A minibinder against a Streptomyces condensation domain-containing protein

The surface covered by the binder consists of an exposed strand edge and, beside it, a tryptophan-rich patch bordered by helices and an acidic loop. It belongs to a condensation domain-containing protein from an unclassified Streptomyces, and the sequence may represent just one domain.

Target sequence: MVWQVDVDEDLDVDAFRDAWSQVMRRHPILRTSFWGTESNDGYQLVWDDARVPLEVEDWRSRTPEAQQERLQEYLQQDRSKGFDPQDMPQWRLLLVRTADDRHQIVWSAHHAVLDGWSLSLILNDVV

Starting minibinder, 82 residues: KLRINIKAIEGGGSDMGYFEVFSALASALIYEKKPEIIDEAYEKIDELEEKLSNGMPLEEVKKEFVDFLSKFGIEVEYDIER

Here is the predicted structure of the unmutated complex.
Amino acid sequence: MVWQVDVDEDLDVDAFRDAWSQVMRRHPILRTSFWGTESNDGYQLVWDDARVPLEVEDWRSRTPEAQQERLQEYLQQDRSKGFDPQDMPQWRLLLVRTADDRHQIVWSAHHAVLDGWSLSLILNDVV
Amino acid sequence: KLRINIKAIEGGGSDMGYFEVFSALASALIYEKKPEIIDEAYEKIDELEEKLSNGMPLEEVKKEFVDFLSKFGIEVEYDIER
């Protein structure tokens, strides 16, 4: 599951990270790991706090063609990593500056993030 | 104006999950760039989640949210495949 967002603005990395912290607080599924998925008795564990899984790159010194090559390389690496359902968080962010006034965001997630509303019991948070 | 182009490269999942990702991406950008409307945006998101859970089609919910954002100078263009 991968989403790409083009933003016609300069984004501040620290402000962007803080914004995603607020989003994670509002959306418990973004702070969730999944346990017992091999059986009908699977459950979710919602974490009270978590780091924003943010990677940051600056591609302004690259040509448009080299930026596309780097994007494809990143997507392949991201696919190869995958997601362990018992780990948290089940999603990742790449924030890339592609020009002085333009950013690109790549958001990837385990499919369970999209289906979390229909899944089983939520147990107490840890950490 | 804040201009956003959103594409799903690899789709999938439920309509509610799809809208949650869309609204989360928008909320992060609102929080950074137009924080004065964040409470109003969350109220609209809550309203739209309820409509979606009650059977409103996802495309209608997305259009409603895009129209809401446009009132505040946020132009969203989406090309989302399921």
């Amino acid at each position: 599951m991968v989403w790409q967002v083009d933003v016609d603005e300069d984004l501040d990395v620290d402000a962007f990270r803080d914004a995603w912290s607020q989003v994670m607080r509002r959306h418990p599924i973004l702070r969730t790991s999944f346990w017992g998925t091999e059986s009908n008795d699977g459950y979710q564990l919602v974490w009270d706090d978590a780091r924003v899984p943010l990677e940051v790159e600056d591609w302004r010194s690259r040509t448009p063609e080299a930026q596309q090559e780097r994007l494809q390389e990143y997507l392949q690496q991201d696919r190869s990593k995958g997601f362990d359902p018992q780990d948290m968080p089940q999603w990742r962010l790449l924030l890339v500056r592609t020009a002085d006034d333009r950013h690109q965001i790549v958001w990837s997630a385990h499919h369970a993030v999209l289906d979390g509303w229909s899944l089983s019991l939520i147990l107490n948070d840890v950490v | 104006k804040l201009r956003i182009n959103i594409k799903a490269i690899e789709g999938g999942g439920s309509d509610m999950g799809y809208f949650e990702v869309f609204s989360a991406l928008a909320s992060a950008l609102i929080y950074e760039k137009k924080p004065e409307i964040i409470d109003e945006a969350y109220e609209k998101i809550d309203e739209l989640e309820e409509k979606l859970s009650n059977g409103m089609p996802l495309e209608e919910v997305k259009k409603e949210f895009v129209d809401f954002l446009s009132k505040f100078g946020i132009e969203v263009e989406y090309d989302i495949e399921r």

All structures and binding outcomes here are computational predictions, and none has been measured.

The binder's first strand pairs with the target's edge through backbone hydrogen bonds to Val2, Gln4, Asp6 and Asp8. Its first helix lies across target Trp3, Trp20, Trp107 and Trp117, and its second reaches target Arg26. Each candidate carries mutations in the binder and is compared with the current lead, the best design so far, initially the starting sequence.

With E10S/A28L, the modelled interface deteriorates. Binder Ser10 keeps the backbone bond to target Val2 but gives up the glutamate's salt bridge to Arg79 and its packing against Met1 and Val2. On the binder's first helix, Leu28 reaches target Ala19 and Val23 as well as Trp20. Either the lost charge pair or the extra bulk could be responsible, and neither mutation is kept.

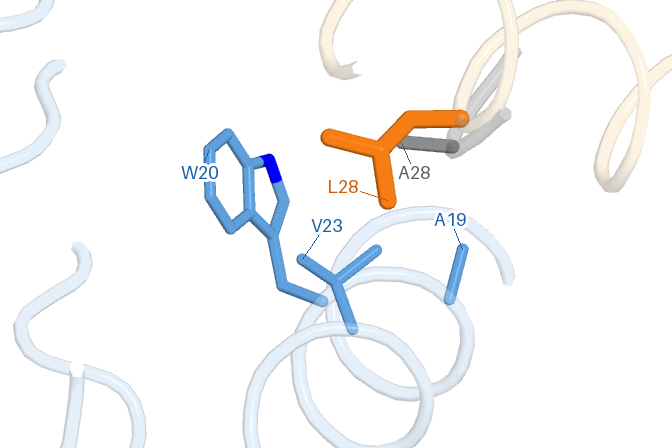
A28L beside target Ala19, Trp20 and Val23, with the old side chain gray, the new one orange and target residues blue. In every panel, a dashed line is a polar contact in that particular model; the description keeps to bonds found in a majority of the models.

E32Y/Y42D leaves the modelled interface about level, so the current lead stays. Binder Tyr32 preserves the glutamate's hydrogen bond to the target Asp12 backbone, though not its contact with Phe16. Binder Asp42 replaces packing against target Arg26 with a salt bridge. Both mutations may be tolerated, or their effects may cancel.

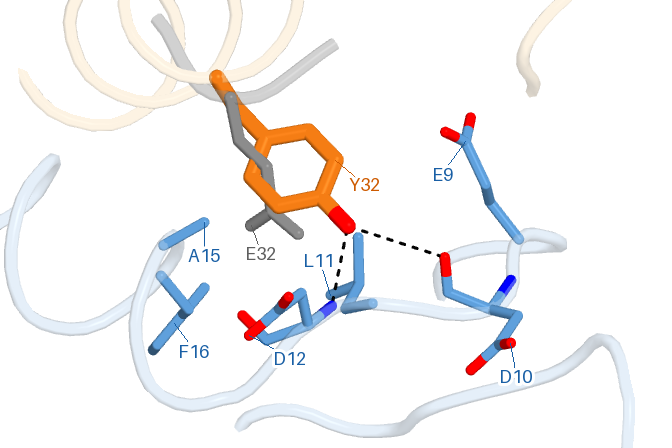
E32Y with target Leu11, Asp12, Ala15 and Phe16.

The modelled interface is also little changed by R3N/E10D. Binder Asn3 holds target Asp8 as arginine did, consistent with a backbone bond that either residue can supply. The shorter binder Asp10 touches only target Met1, losing Val2 and the Arg79 salt bridge, which suggests that this bridge is dispensable here. The candidate is set aside.

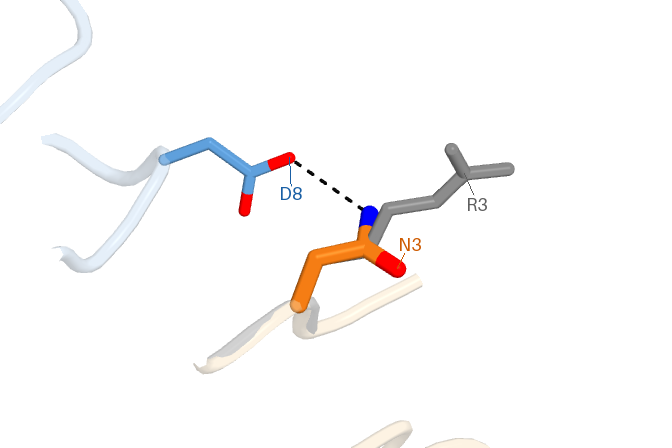
R3N next to target Asp8.

With L25Q, the modelled interface improves greatly, and this candidate becomes the current lead. Binder Leu25 sat on the first helix among target Trp3, Val5, Trp20 and Trp107. Glutamine retains all but Trp3, while binder Glu32 gains a hydrogen bond to the target Phe16 backbone. An amide can lie against aromatic rings while tolerating partial exposure to water, which may suit this site, although no hydrogen bond from Gln25 itself appears.

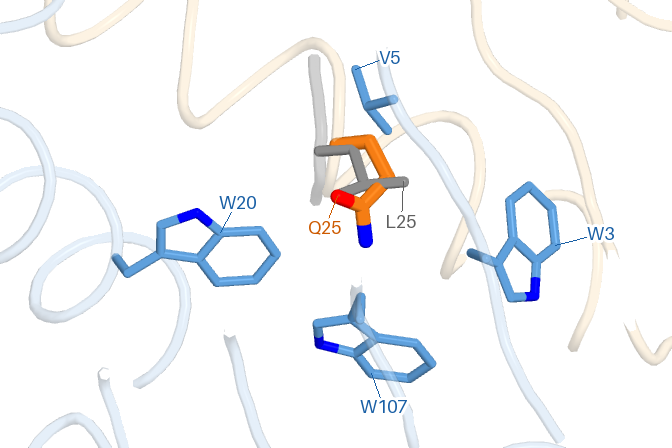
L25Q among target Trp3, Val5, Trp20 and Trp107.

V21A/Y31E makes the modelled interface deteriorate sharply and is dropped. In the current lead, binder Val21 rests against target Trp3, Trp107 and Leu114, and binder Tyr31 against target Ala19 and Gln22. Both replacements remove nonpolar surface, a plausible cost, but the candidate cannot be placed reliably on the target, so its contacts are unknown.

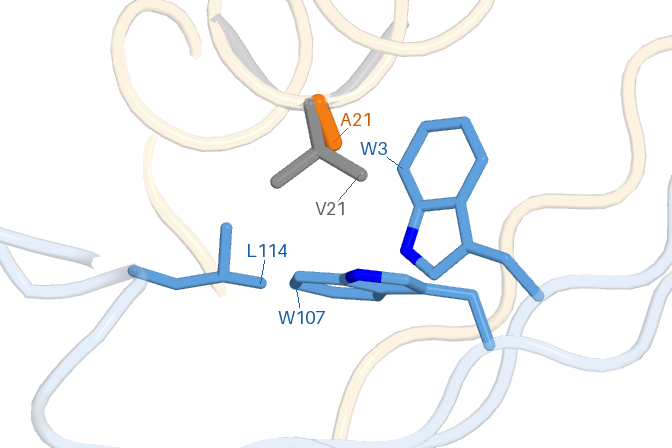
V21A laid onto the earlier design's pose, with target Trp3, Trp107 and Leu114.

For I6Y/Q25M, the modelled interface deteriorates. On the binder's strand, Tyr6 meets target Trp3 and Val5 as isoleucine did. Binder Met25 adds target Ile105 to the glutamine's partners, while binder Glu32 stops packing against target Phe16. The missing amide or the larger ring could outweigh the added reach, and the current lead stands.

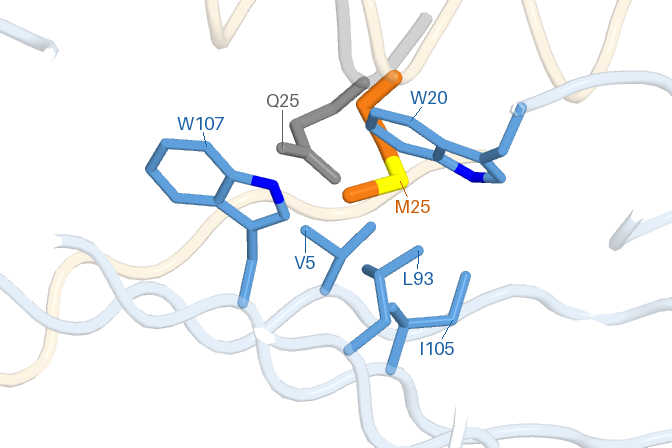
Q25M with target Val5, Trp20, Ile105 and Trp107.

E20M alone causes the modelled interface to deteriorate markedly and is not adopted. Binder Glu20, on the first helix, has no persistent partner, whereas methionine lies against target Trp117. Binder Glu32 loses its bond to the target Phe16 backbone, but these small shifts do not readily explain so large a decline.

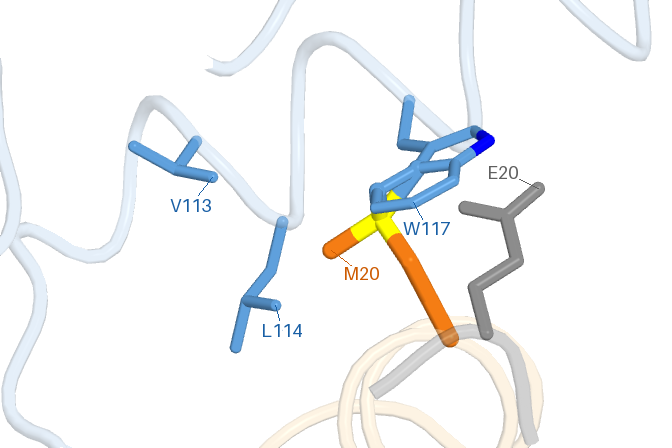
E20M near target Val113, Leu114 and Trp117.

With N5S/E20M, the modelled interface improves, and both mutations enter the current lead. Binder Ser5 keeps the backbone bond to target Asp6. Binder Met20 now reaches target His27 as well as Trp117, and binder Ala24 settles against target Trp20 and Val23. Only Ser5 separates this candidate from the previous one, so it helps when Met20 is present, though its unchanged contact does not show why.

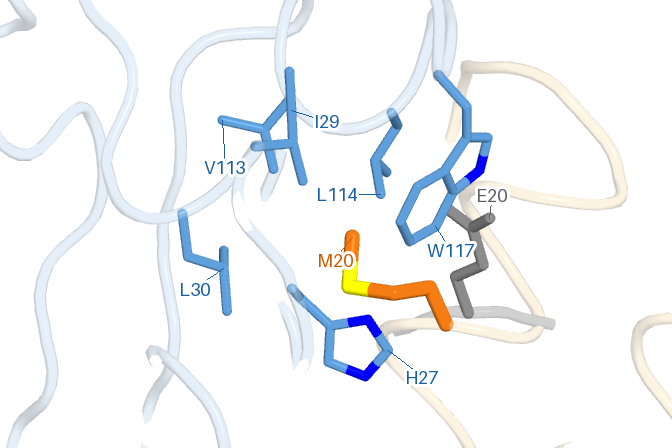
E20M with target His27, Leu114 and Trp117.

The modelled interface improves again with V21S/S27A, and the pair is carried forward. Binder Ser21 hydrogen-bonds to target Trp3, where valine only packed, keeps Trp107 and exchanges Leu114 for Trp117. Binder residue 27 merely grazes target Val23 in either form. A small hydroxyl suits the edge of an indole ring, making Ser21 the likelier contributor, but the mutations are not tested separately.

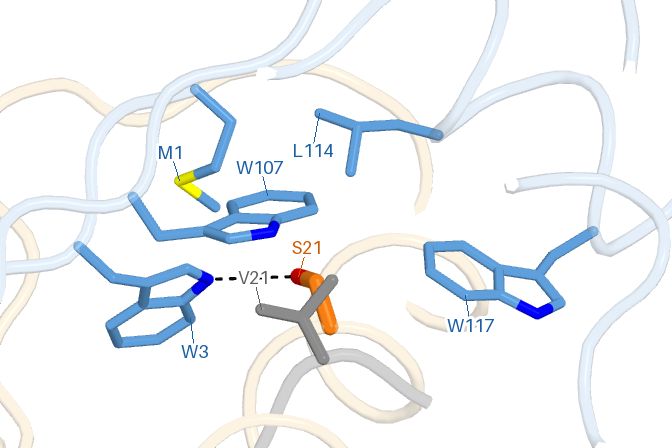
V21S among target Trp3, Trp107, Leu114 and Trp117.

Under I9A/Y31K, the modelled interface deteriorates severely. Binder Ile9 made a backbone bond to target Val2 and covered Val2, Gln4 and Leu75; alanine touches only Trp3, suggesting a loosened strand end. Binder Lys31 gains a hydrogen bond to target Gln22 but lacks the tyrosine's bond to Arg26 and contact with Val23. Either loss could matter, and both mutations are discarded.

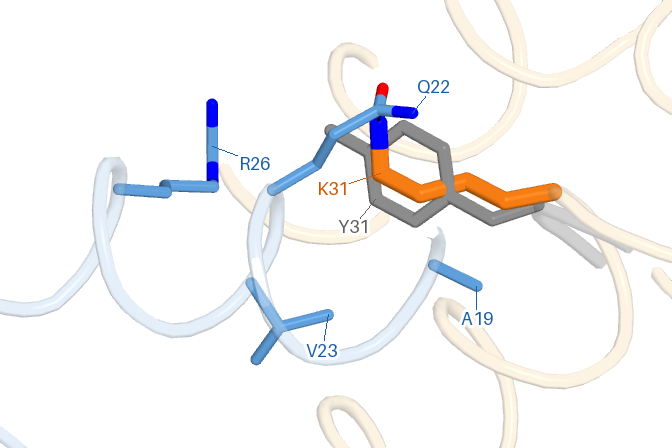
Y31K facing target Ala19, Gln22, Val23 and Arg26.

E32V/E43D makes no appreciable difference to the modelled interface and is not retained. Binder Val32 stays against target Ala15 and Phe16, without the glutamate's Leu11 contact or its bonds to the target backbone. Binder residue 43, on the second helix, has no lasting contact before or after. The hydrogen bonds from binder Glu32 therefore seem to be optional.

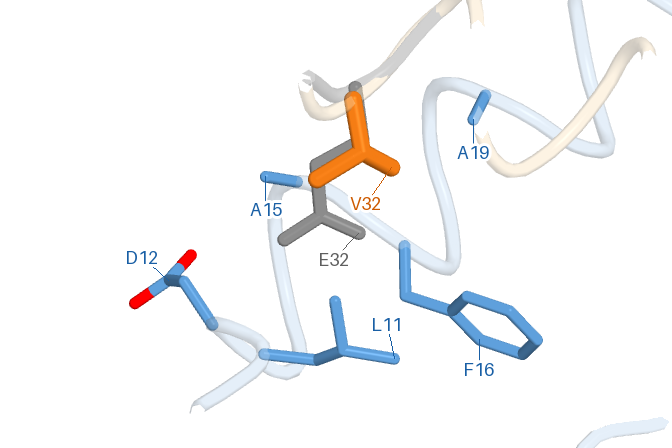
E32V beside target Leu11, Asp12, Ala15 and Phe16.

With L2M, the modelled interface deteriorates strongly, leaving the current lead in place. At the start of the binder's strand, methionine keeps leucine's contact with target Glu9 and adds Val7, but binder Lys33 loses its salt bridge to that same Glu9. The longer side chain may disturb the fit around the acidic loop.

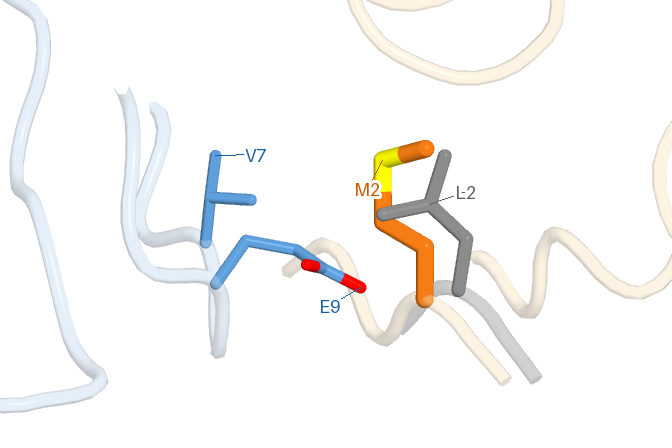
L2M with target Val7 and Glu9.

Y18M/D39Y brings a large deterioration in the modelled interface and is rejected. Binder Met18 still meets target Met1 and Trp3, though without an aromatic ring. On the binder's second helix, Asp39 formed a salt bridge with target Arg26, whereas tyrosine finds no stable partner. The cost may come from the lost ring, the lost charge or both.

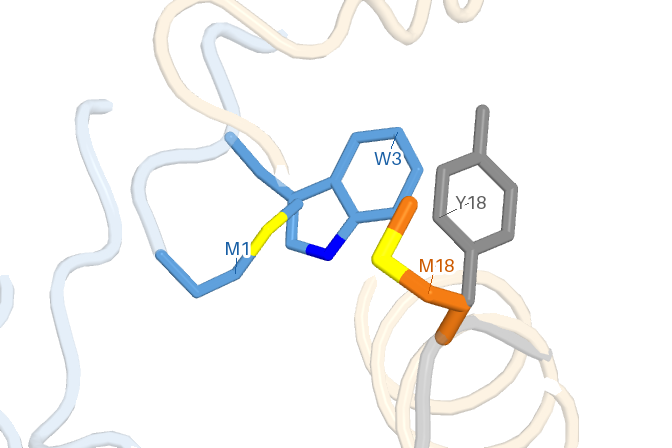
Y18M against target Met1 and Trp3.

The modelled interface deteriorates steeply with G17W/K33N, and neither mutation is kept. Binder Gly17 only skimmed the target, whereas tryptophan spreads over target Met1, Trp107, Val113, Leu114 and Trp117. Yet binder Phe22 and Gln25 lose target Trp3, as though the ring displaces the helix. Binder Asn33 also forfeits the lysine's salt bridge to target Glu9 and its bond to the Asp10 backbone.

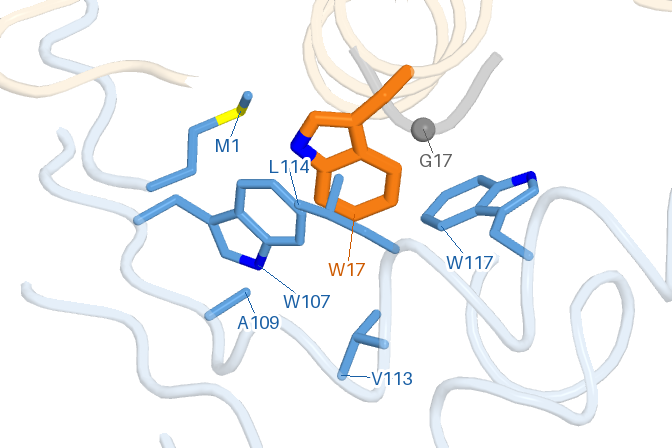
G17W amid target Met1, Trp107, Val113, Leu114 and Trp117.

With M16R/S21Q, the modelled interface again deteriorates greatly. Binder Met16 lay against target Ser118, while arginine just brushes Leu114. Binder Gln21 touches target Trp3 and Trp107 without serine's hydrogen bond, and binder Phe22 and Gln25 both part from Trp3. Crowding is a possible cause, though the added charge may also count. The current lead is unchanged.

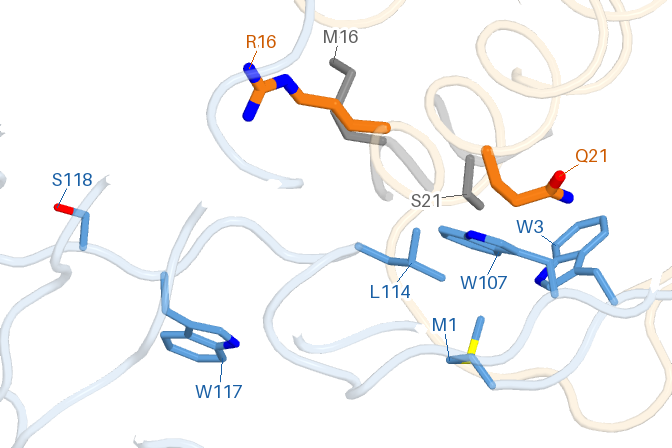
S21Q and M16R with target Trp3, Trp107, Leu114, Trp117 and Ser118.

S5N/Q25L restores two starting residues, and the modelled interface deteriorates sharply. Binder Asn5 retains the backbone bond to target Asp6, and binder Leu25 has the same neighbours as glutamine. Elsewhere, binder Ile4 loses target Val7, and binder Glu32 its bond to target Phe16. The result agrees with the earlier gains at these positions, so Ser5 and Gln25 stay.

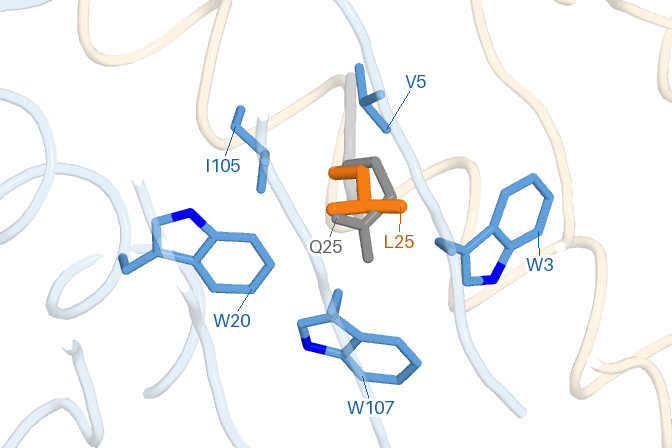
Q25L among target Trp3, Val5, Trp20 and Trp107.

I4V/G12N makes the modelled interface deteriorate and is left behind. On the binder's strand, Val4 still reaches target Val7, and binder loop residue 12 remains at the fringe of target Met1 and Leu114. A smaller strand side chain or a less flexible loop might account for the decline, but the contacts do not decide between them.

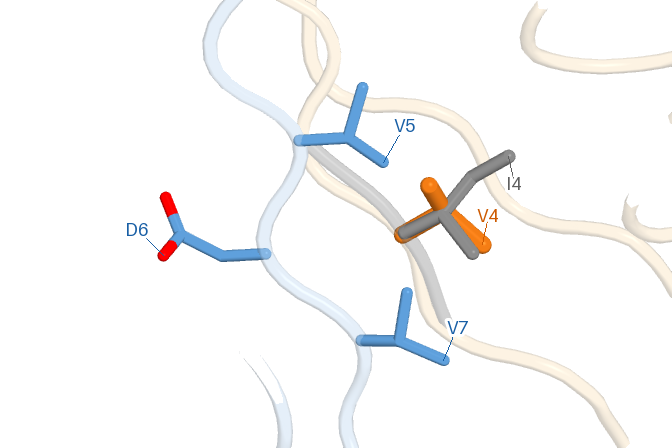
I4V alongside target Val5, Asp6 and Val7.

For A8D/F22W, the modelled interface deteriorates heavily, and the current lead holds. Binder positions 8 and 22 meet target Trp3 from the strand and helix respectively, both before and after mutation. Aspartate may pay a price for shedding water beside that ring, and tryptophan may be too bulky for the space that phenylalanine fills.

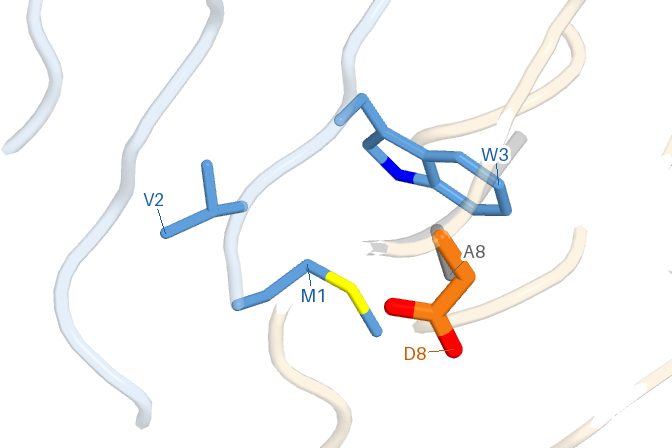
A8D near target Met1, Val2 and Trp3.

With Q25M alone, the modelled interface deteriorates greatly, so glutamine remains. Binder Met25 touches target Trp3, Val5, Trp20 and Trp107 just as glutamine does. Since both leucine and methionine fare worse in single comparisons, the preference probably reflects the polar amide, which the shared contacts do not capture.

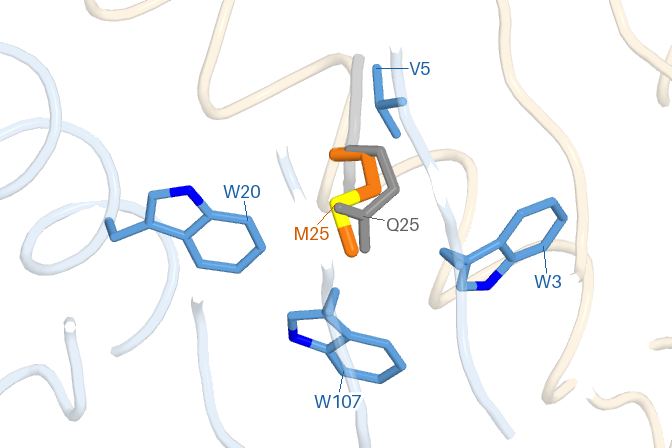
Q25M surrounded by target Trp3, Val5, Trp20 and Trp107.

The best design overall carries N5S/E20M/V21S/L25Q/S27A. Its modelled interface is greatly improved over the start and is predicted with confidence.

Final sequence: KLRISIKAIEGGGSDMGYFMSFSAQAAALIYEKKPEIIDEAYEKIDELEEKLSNGMPLEEVKKEFVDFLSKFGIEVEYDIER

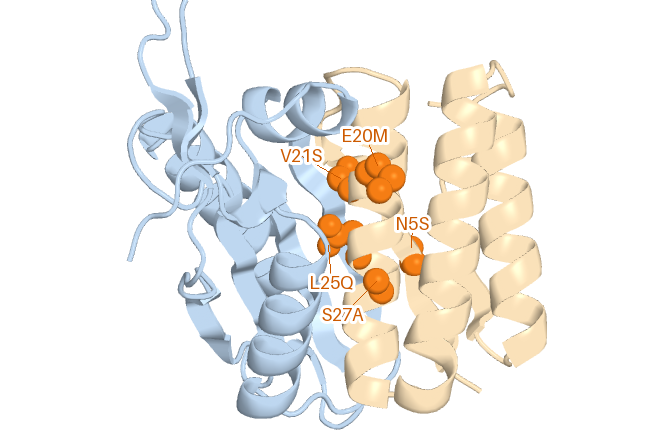
The whole final complex, with the target pale blue, the binder pale orange and side chains that differ from the start as orange spheres.

Against this target, the predictions favor a strand paired along target Val2 to Asp8 and a helix fitted closely over the tryptophans. The clearest preferences are glutamine at binder position 25, over leucine or methionine, and leucine over methionine at position 2. Binder Met20 is favored only in company with Ser5. A small hydrogen-bonding serine at binder position 21, introduced together with Ala27, appears to suit target Trp3.

With less certainty, because the mutations came in pairs, the predictions favor keeping binder Ile4, Ile6, Ala8 and Ile9 as the strand's aliphatic side chains, Tyr18, Phe22 and Tyr31 as the helix's aromatic ones, and Lys33 and Asp39 as charged partners for target Glu9 and Arg26. Binder positions 3 and 32 look more permissive. The changes to avoid are bulk at binder positions 17 and 21, charge at position 8, and hydrophobic replacements chosen simply because the target surface is aromatic.